Student: The target is the inhibitor of vertebrate lysozyme from Gluconacetobacter: MMPFVPGSIRRLPACVLIAALACLTMARAHAAGQPQTADLLLEAPYRQAYVAMQRFPDWIRRGRATSAPSSQVTMDGQTYIVGHLCQPHDCGNNQLDIVFAPGGRAAWGLLHTRTDESHPFLQSWLGAPDEKMQALLLRAYAAGNPESR

The starting antibody Fv, numbered sequentially along each chain, is: VH: DVQLQESGPSLVKPSQTLSLTCSVTGDSVTSGYWSWIRKFPGNRLEYMGFVSTSGKIVYNPSLKSRISITRDTSKNQYYLDLNSVTTEDTATYYCANADLDYWGQGTLVTVSA VL: DIVLTQSPATLSVTPGNSVSLSCRASQSVIDMLHWYQQKSHESPRLLIKYASTRDSGIPSRFSGSGSGTDFTLSINSVETEDFGMYFCQQELSPPLTFGGGTKLEIK

Tutor: All structures and binding effects here are computed and would need confirming by experiment.

Student: What happens with heavy Ser52Phe and heavy Asp99Met?

Tutor: Predicted binding is reduced, and no reliable pose emerges. Originally, heavy Ser52 hydrogen-bonds to target Asp39, while heavy Asp99 in CDR-H3 forms salt bridges with target Arg62 and Arg64. Neither greasy replacement can do those jobs, so either could be responsible.

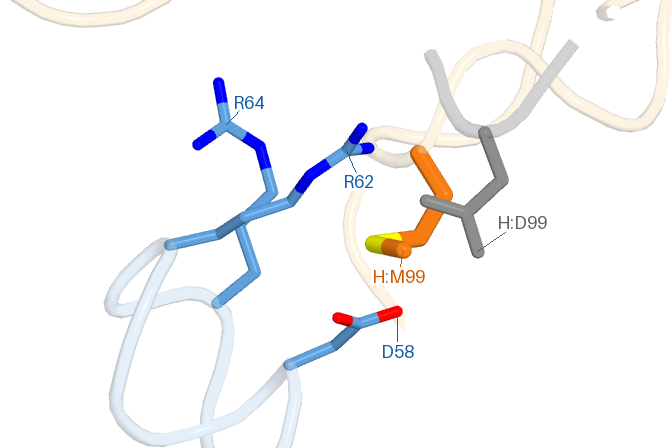
Heavy Asp99Met near target Asp58, Arg62 and Arg64, with the old side chain gray, the new orange and the target blue. Here and below, any dashes link polar atoms that lie close in one sampled model; the discussion ignores those that don't recur across predictions.

Student: And heavy Asp99Tyr with light Tyr50Arg?

Tutor: The pair is computed to be unfavorable, leaving the pose uncertain. Light Tyr50 in CDR-H2's light-chain counterpart, CDR-L2, normally hydrogen-bonds to target Asp58 and Arg62 and rests against Arg61. Removing an acid and adding a positive charge probably suits these arginines poorly.

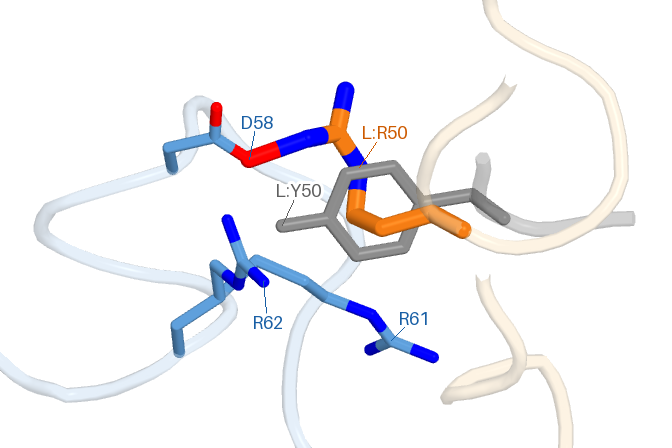
Light Tyr50Arg beside target Asp58, Arg61 and Arg62.

Student: How about light Asp31Glu with light Tyr50Ile?

Tutor: Predicted binding is reduced, without a dependable pose. Light Asp31 in CDR-L1 pairs with target Arg61. Glutamate keeps the charge but reaches farther, and isoleucine cannot make tyrosine's hydrogen bonds.

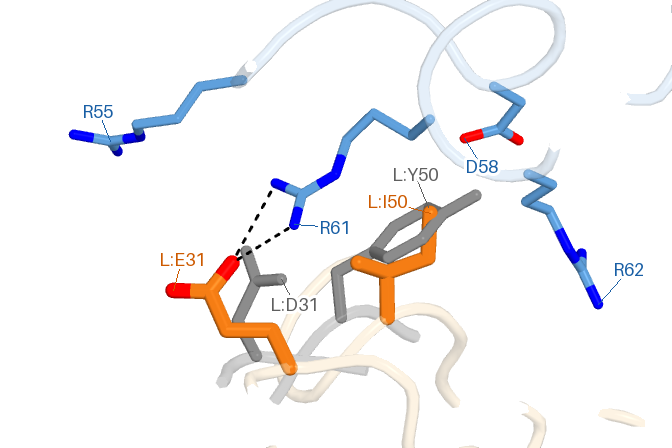
Light Tyr50Ile and Asp31Glu near target Arg55, Asp58, Arg61 and Arg62.

Student: What do heavy Ser54Asn and Lys56Asn do in CDR-H2?

Tutor: Predicted binding is essentially unchanged, so we keep the starting design. Heavy position 54 trades a hydrogen bond with target Asp39 for one with the Ser67 backbone. Heavy position 56 loses its salt bridge to target Glu43 and its packing against Asp39 and Leu42. The pose shifts, and new hydrogen bonds to target Ala65 and Arg55 may compensate.

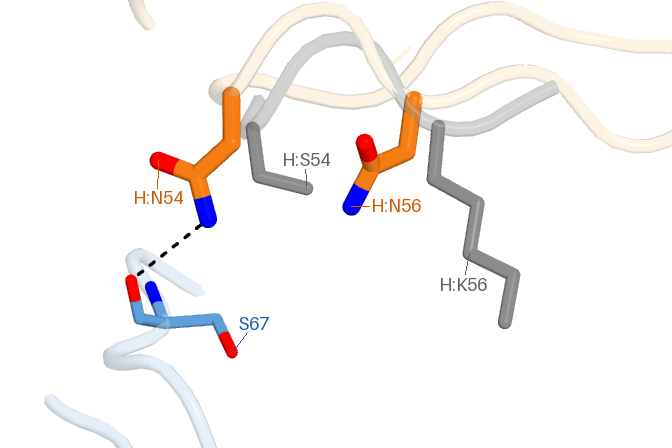
Heavy Ser54Asn and Lys56Asn near target Ser67, with the old binder overlaid on the new pose.

Student: What about heavy Phe50Trp with light Glu91Leu?

Tutor: This variant is computed to be unfavorable, with no trustworthy pose. Heavy Phe50 lies against target Leu42, where tryptophan might crowd. Light Glu91 in CDR-L3 forms salt bridges with target Arg47, Arg62 and Arg64, which leucine cannot replace.

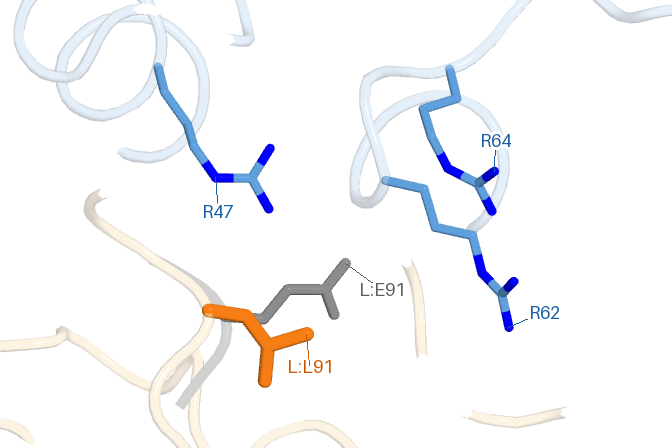
Light Glu91Leu among target Arg47, Arg62 and Arg64.

Student: And heavy Ile57Thr with light Glu91Asp?

Tutor: Predicted binding is improved, making this the working design. Neither residue at heavy position 57 steadily touches the target. Light Asp91 keeps the salt bridges and the backbone hydrogen bond to target Arg47. It stops packing against target Arg62, which now meets light Met32, light His34 and the heavy Asp99 backbone, while heavy Ala98 leaves target Arg64. The shorter acid may let Arg62 settle better, though its effect is not isolated.

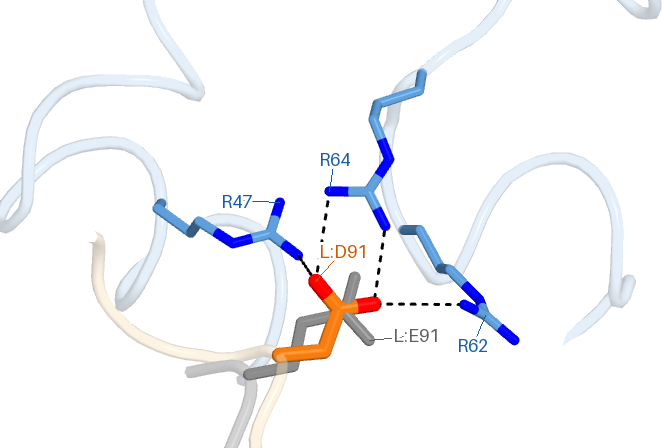
Light Glu91Asp among target Arg47, Arg62 and Arg64.

Student: What comes of heavy Ser31Asn, heavy Leu100Gly and light Ile30Ser?

Tutor: Predicted binding is greatly improved, and all three join the working design. Their own contacts explain little: heavy Asn31 grazes target His89, heavy position 100 still has no steady contact, and light Ser30 brushes target Val51, as isoleucine did, plus Arg55. Elsewhere, light His34 gains a hydrogen bond to target Arg62, light Pro94 meets Arg47, and heavy Ala98 returns to Arg64. The loops may be seating better.

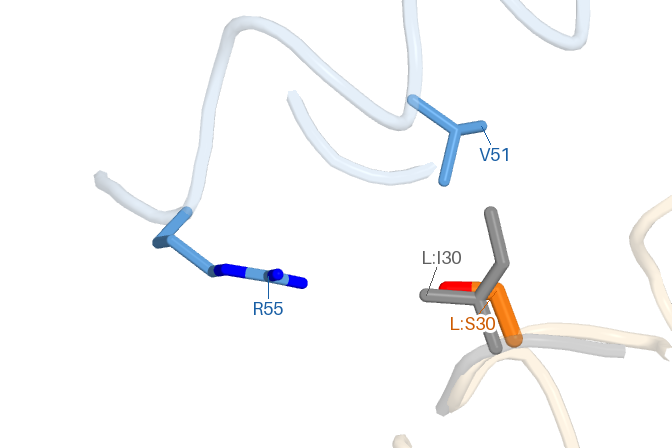
Light Ile30Ser beside target Val51 and Arg55.

Student: What if light Tyr50Ile is paired with light Leu92Met?

Tutor: Predicted binding is sharply reduced. Light Met92 keeps leucine's contacts and adds packing against target Arg47, but light Ile50 loses the hydrogen bonds to target Asp58 and Arg62. That arginine also loses its bonds to light His34 and Asp91 and lies near the like charge of light Lys49. The tyrosine plausibly helps organize this network.

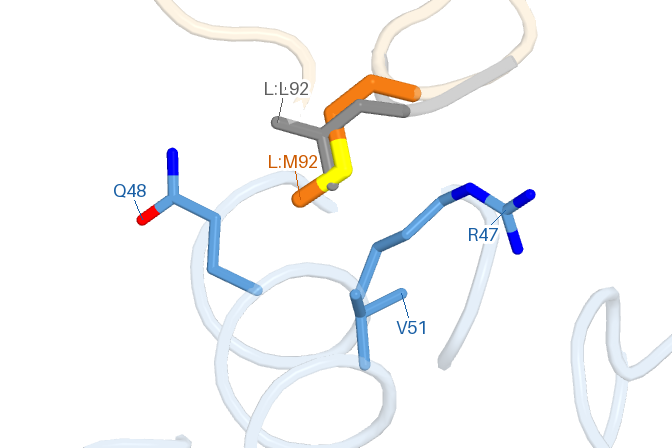
Light Leu92Met beside target Arg47, Gln48 and Val51.

Student: How do heavy Tyr33Lys and light Asp91Phe fare?

Tutor: They are computed to be strongly unfavorable, and the pose is unresolved. Heavy Tyr33 in CDR-H1 lies against target Arg64, which lysine would likely repel. Phenylalanine removes the acid from the arginine cluster.

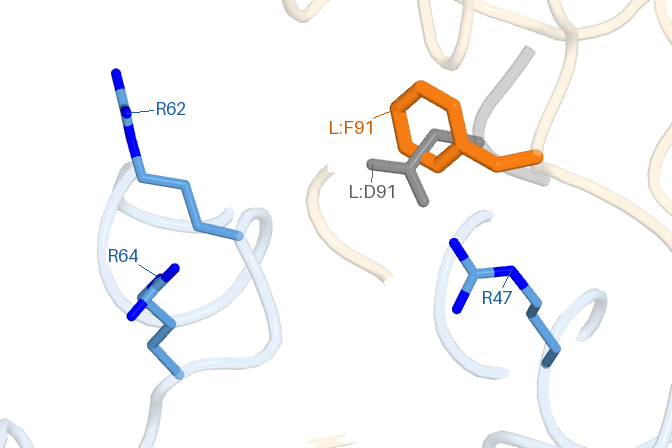
Light Asp91Phe among target Arg47, Arg62 and Arg64.

Student: And heavy Asp99Glu with light Asp31Arg and light Ser93Trp?

Tutor: Predicted binding is much reduced, with no credible pose. In the working design, light Asp31 bridges target Arg55 and Arg61, so reversing its charge invites repulsion. Lengthening heavy Asp99 could disturb its salt bridges, and tryptophan adds bulk where light Ser93 had no steady contact.

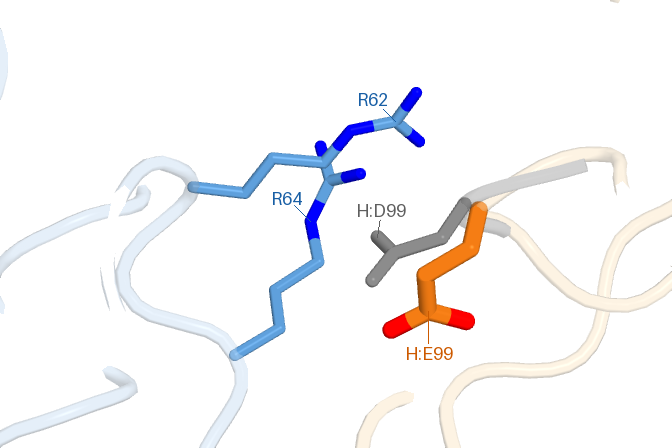
Heavy Asp99Glu beside target Arg62 and Arg64.

Student: What about heavy Asp27Asn with light Asp31Gly?

Tutor: These are computed to be highly unfavorable, again without a reliable pose. Heavy Asp27 hydrogen-bonds to target His89 in the working design, and glycine cannot make the salt bridges of light Asp31. Both substitutions remove negative charge facing a basic surface, a possible cause.

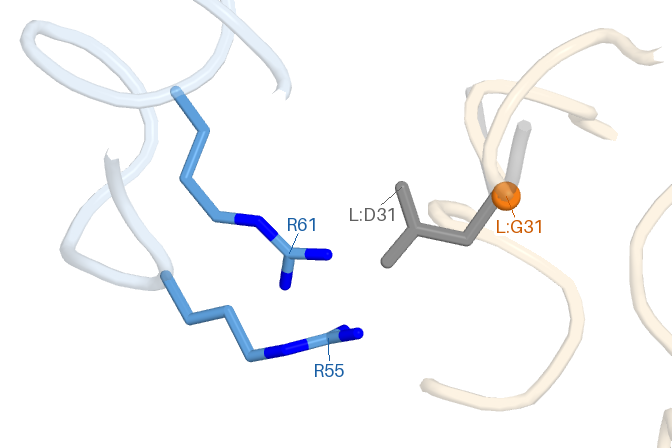
Light Asp31Gly near target Arg55 and Arg61.

Student: What happens with heavy Tyr33Glu and heavy Ser54Arg?

Tutor: Predicted binding is greatly reduced. Heavy Glu33 adds a salt bridge to target Arg64, and heavy Arg54 turns the hydrogen bond with Asp39 into a salt bridge while touching Gln36. However, heavy Asp27 loses its hydrogen bond to target His89, heavy Ala98 its packing on Arg64, and heavy Asp99 its backbone bond to Arg62. New charge pairs apparently need not repay a disturbed fit.

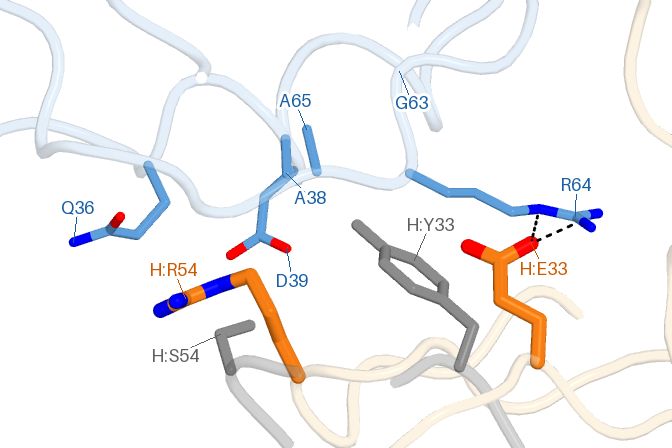
Heavy Ser54Arg and Tyr33Glu near target Gln36, Asp39 and Arg64.

Student: And light Tyr50Trp with light Leu96Asp?

Tutor: The combination is computed to be very unfavorable. Light Trp50 still rests against target Asp58 and Arg61 but loses tyrosine's hydrogen bonds. Light Leu96 only grazed target Arg64, and aspartate finds no steady partner, perhaps leaving an unpaired charge. Heavy Ala98 gains a backbone bond to Arg64, but the heavy Asp27 hydrogen bond and light Pro94 packing on Arg47 disappear.

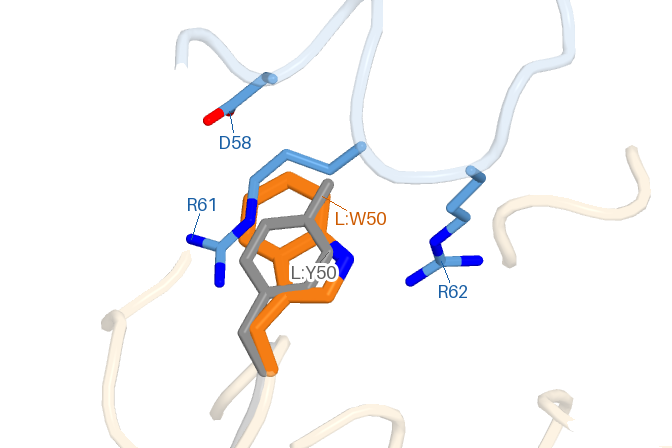
Light Tyr50Trp beside target Asp58, Arg61 and Arg62.

Student: What do heavy Val29Ile and Thr30Ser do?

Tutor: Predicted binding is improved, and both enter the working design. Neither CDR-H1 position steadily touches the target before or after, so contacts do not explain the gain.

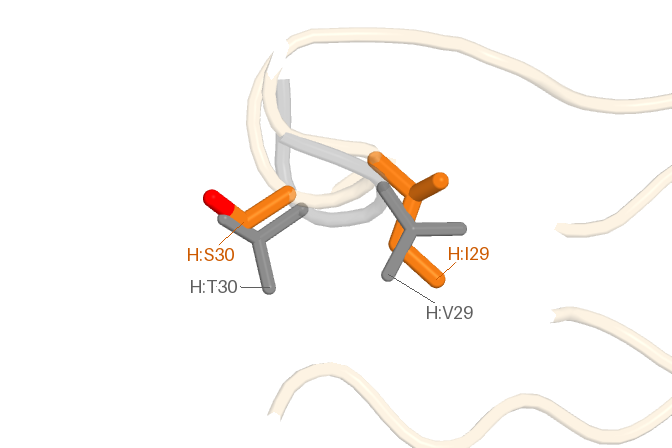
Heavy Val29Ile and Thr30Ser, with no target residue close enough to draw.

Student: Which design is best overall?

Tutor: That variant, with a confidently modelled interface and predicted binding greatly improved over the start: VH: DVQLQESGPSLVKPSQTLSLTCSVTGDSISNGYWSWIRKFPGNRLEYMGFVSTSGKTVYNPSLKSRISITRDTSKNQYYLDLNSVTTEDTATYYCANADGDYWGQGTLVTVSA VL: DIVLTQSPATLSVTPGNSVSLSCRASQSVSDMLHWYQQKSHESPRLLIKYASTRDSGIPSRFSGSGSGTDFTLSINSVETEDFGMYFCQQDLSPPLTFGGGTKLEIK

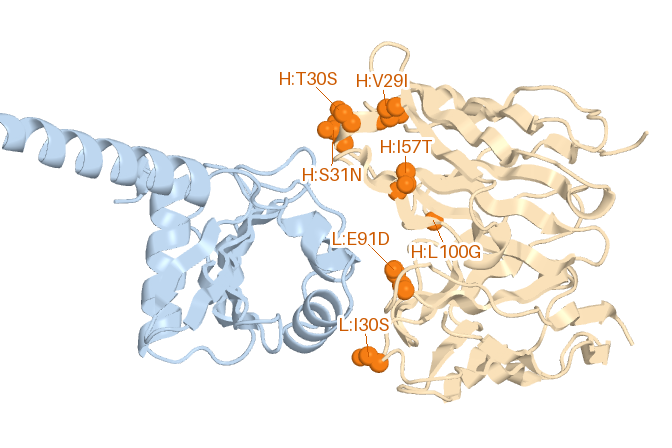
The final complex, target pale blue and binder pale orange, with changed side chains as orange spheres.

Student: So what does this target want from a binder?

Tutor: The predictions favor short acids facing its arginines: light Asp91 for Arg47, Arg62 and Arg64, heavy Asp99 for Arg62 and Arg64, and light Asp31 for Arg55 and Arg61. They favor light Tyr50, whose ring packs while its hydroxyl can bond with target Asp58 and Arg62, supported by light His34 and Lys49. Small, polar light Ser30 ends up hydrogen-bonded to target Arg55.

Around that core, heavy Tyr33 covers target Arg64, heavy Asp27 meets His89, heavy Phe50 and Val58 cover Leu42, and light Met32 and Leu92 cover Val51. Heavy positions 54 and 56 appear more tolerant, accepting asparagines.

The predictions argue against neutralizing or reversing the central acids, replacing either tyrosine, or adding charge pairs at the expense of existing contacts. Because substitutions came in groups, each individual preference remains an inference.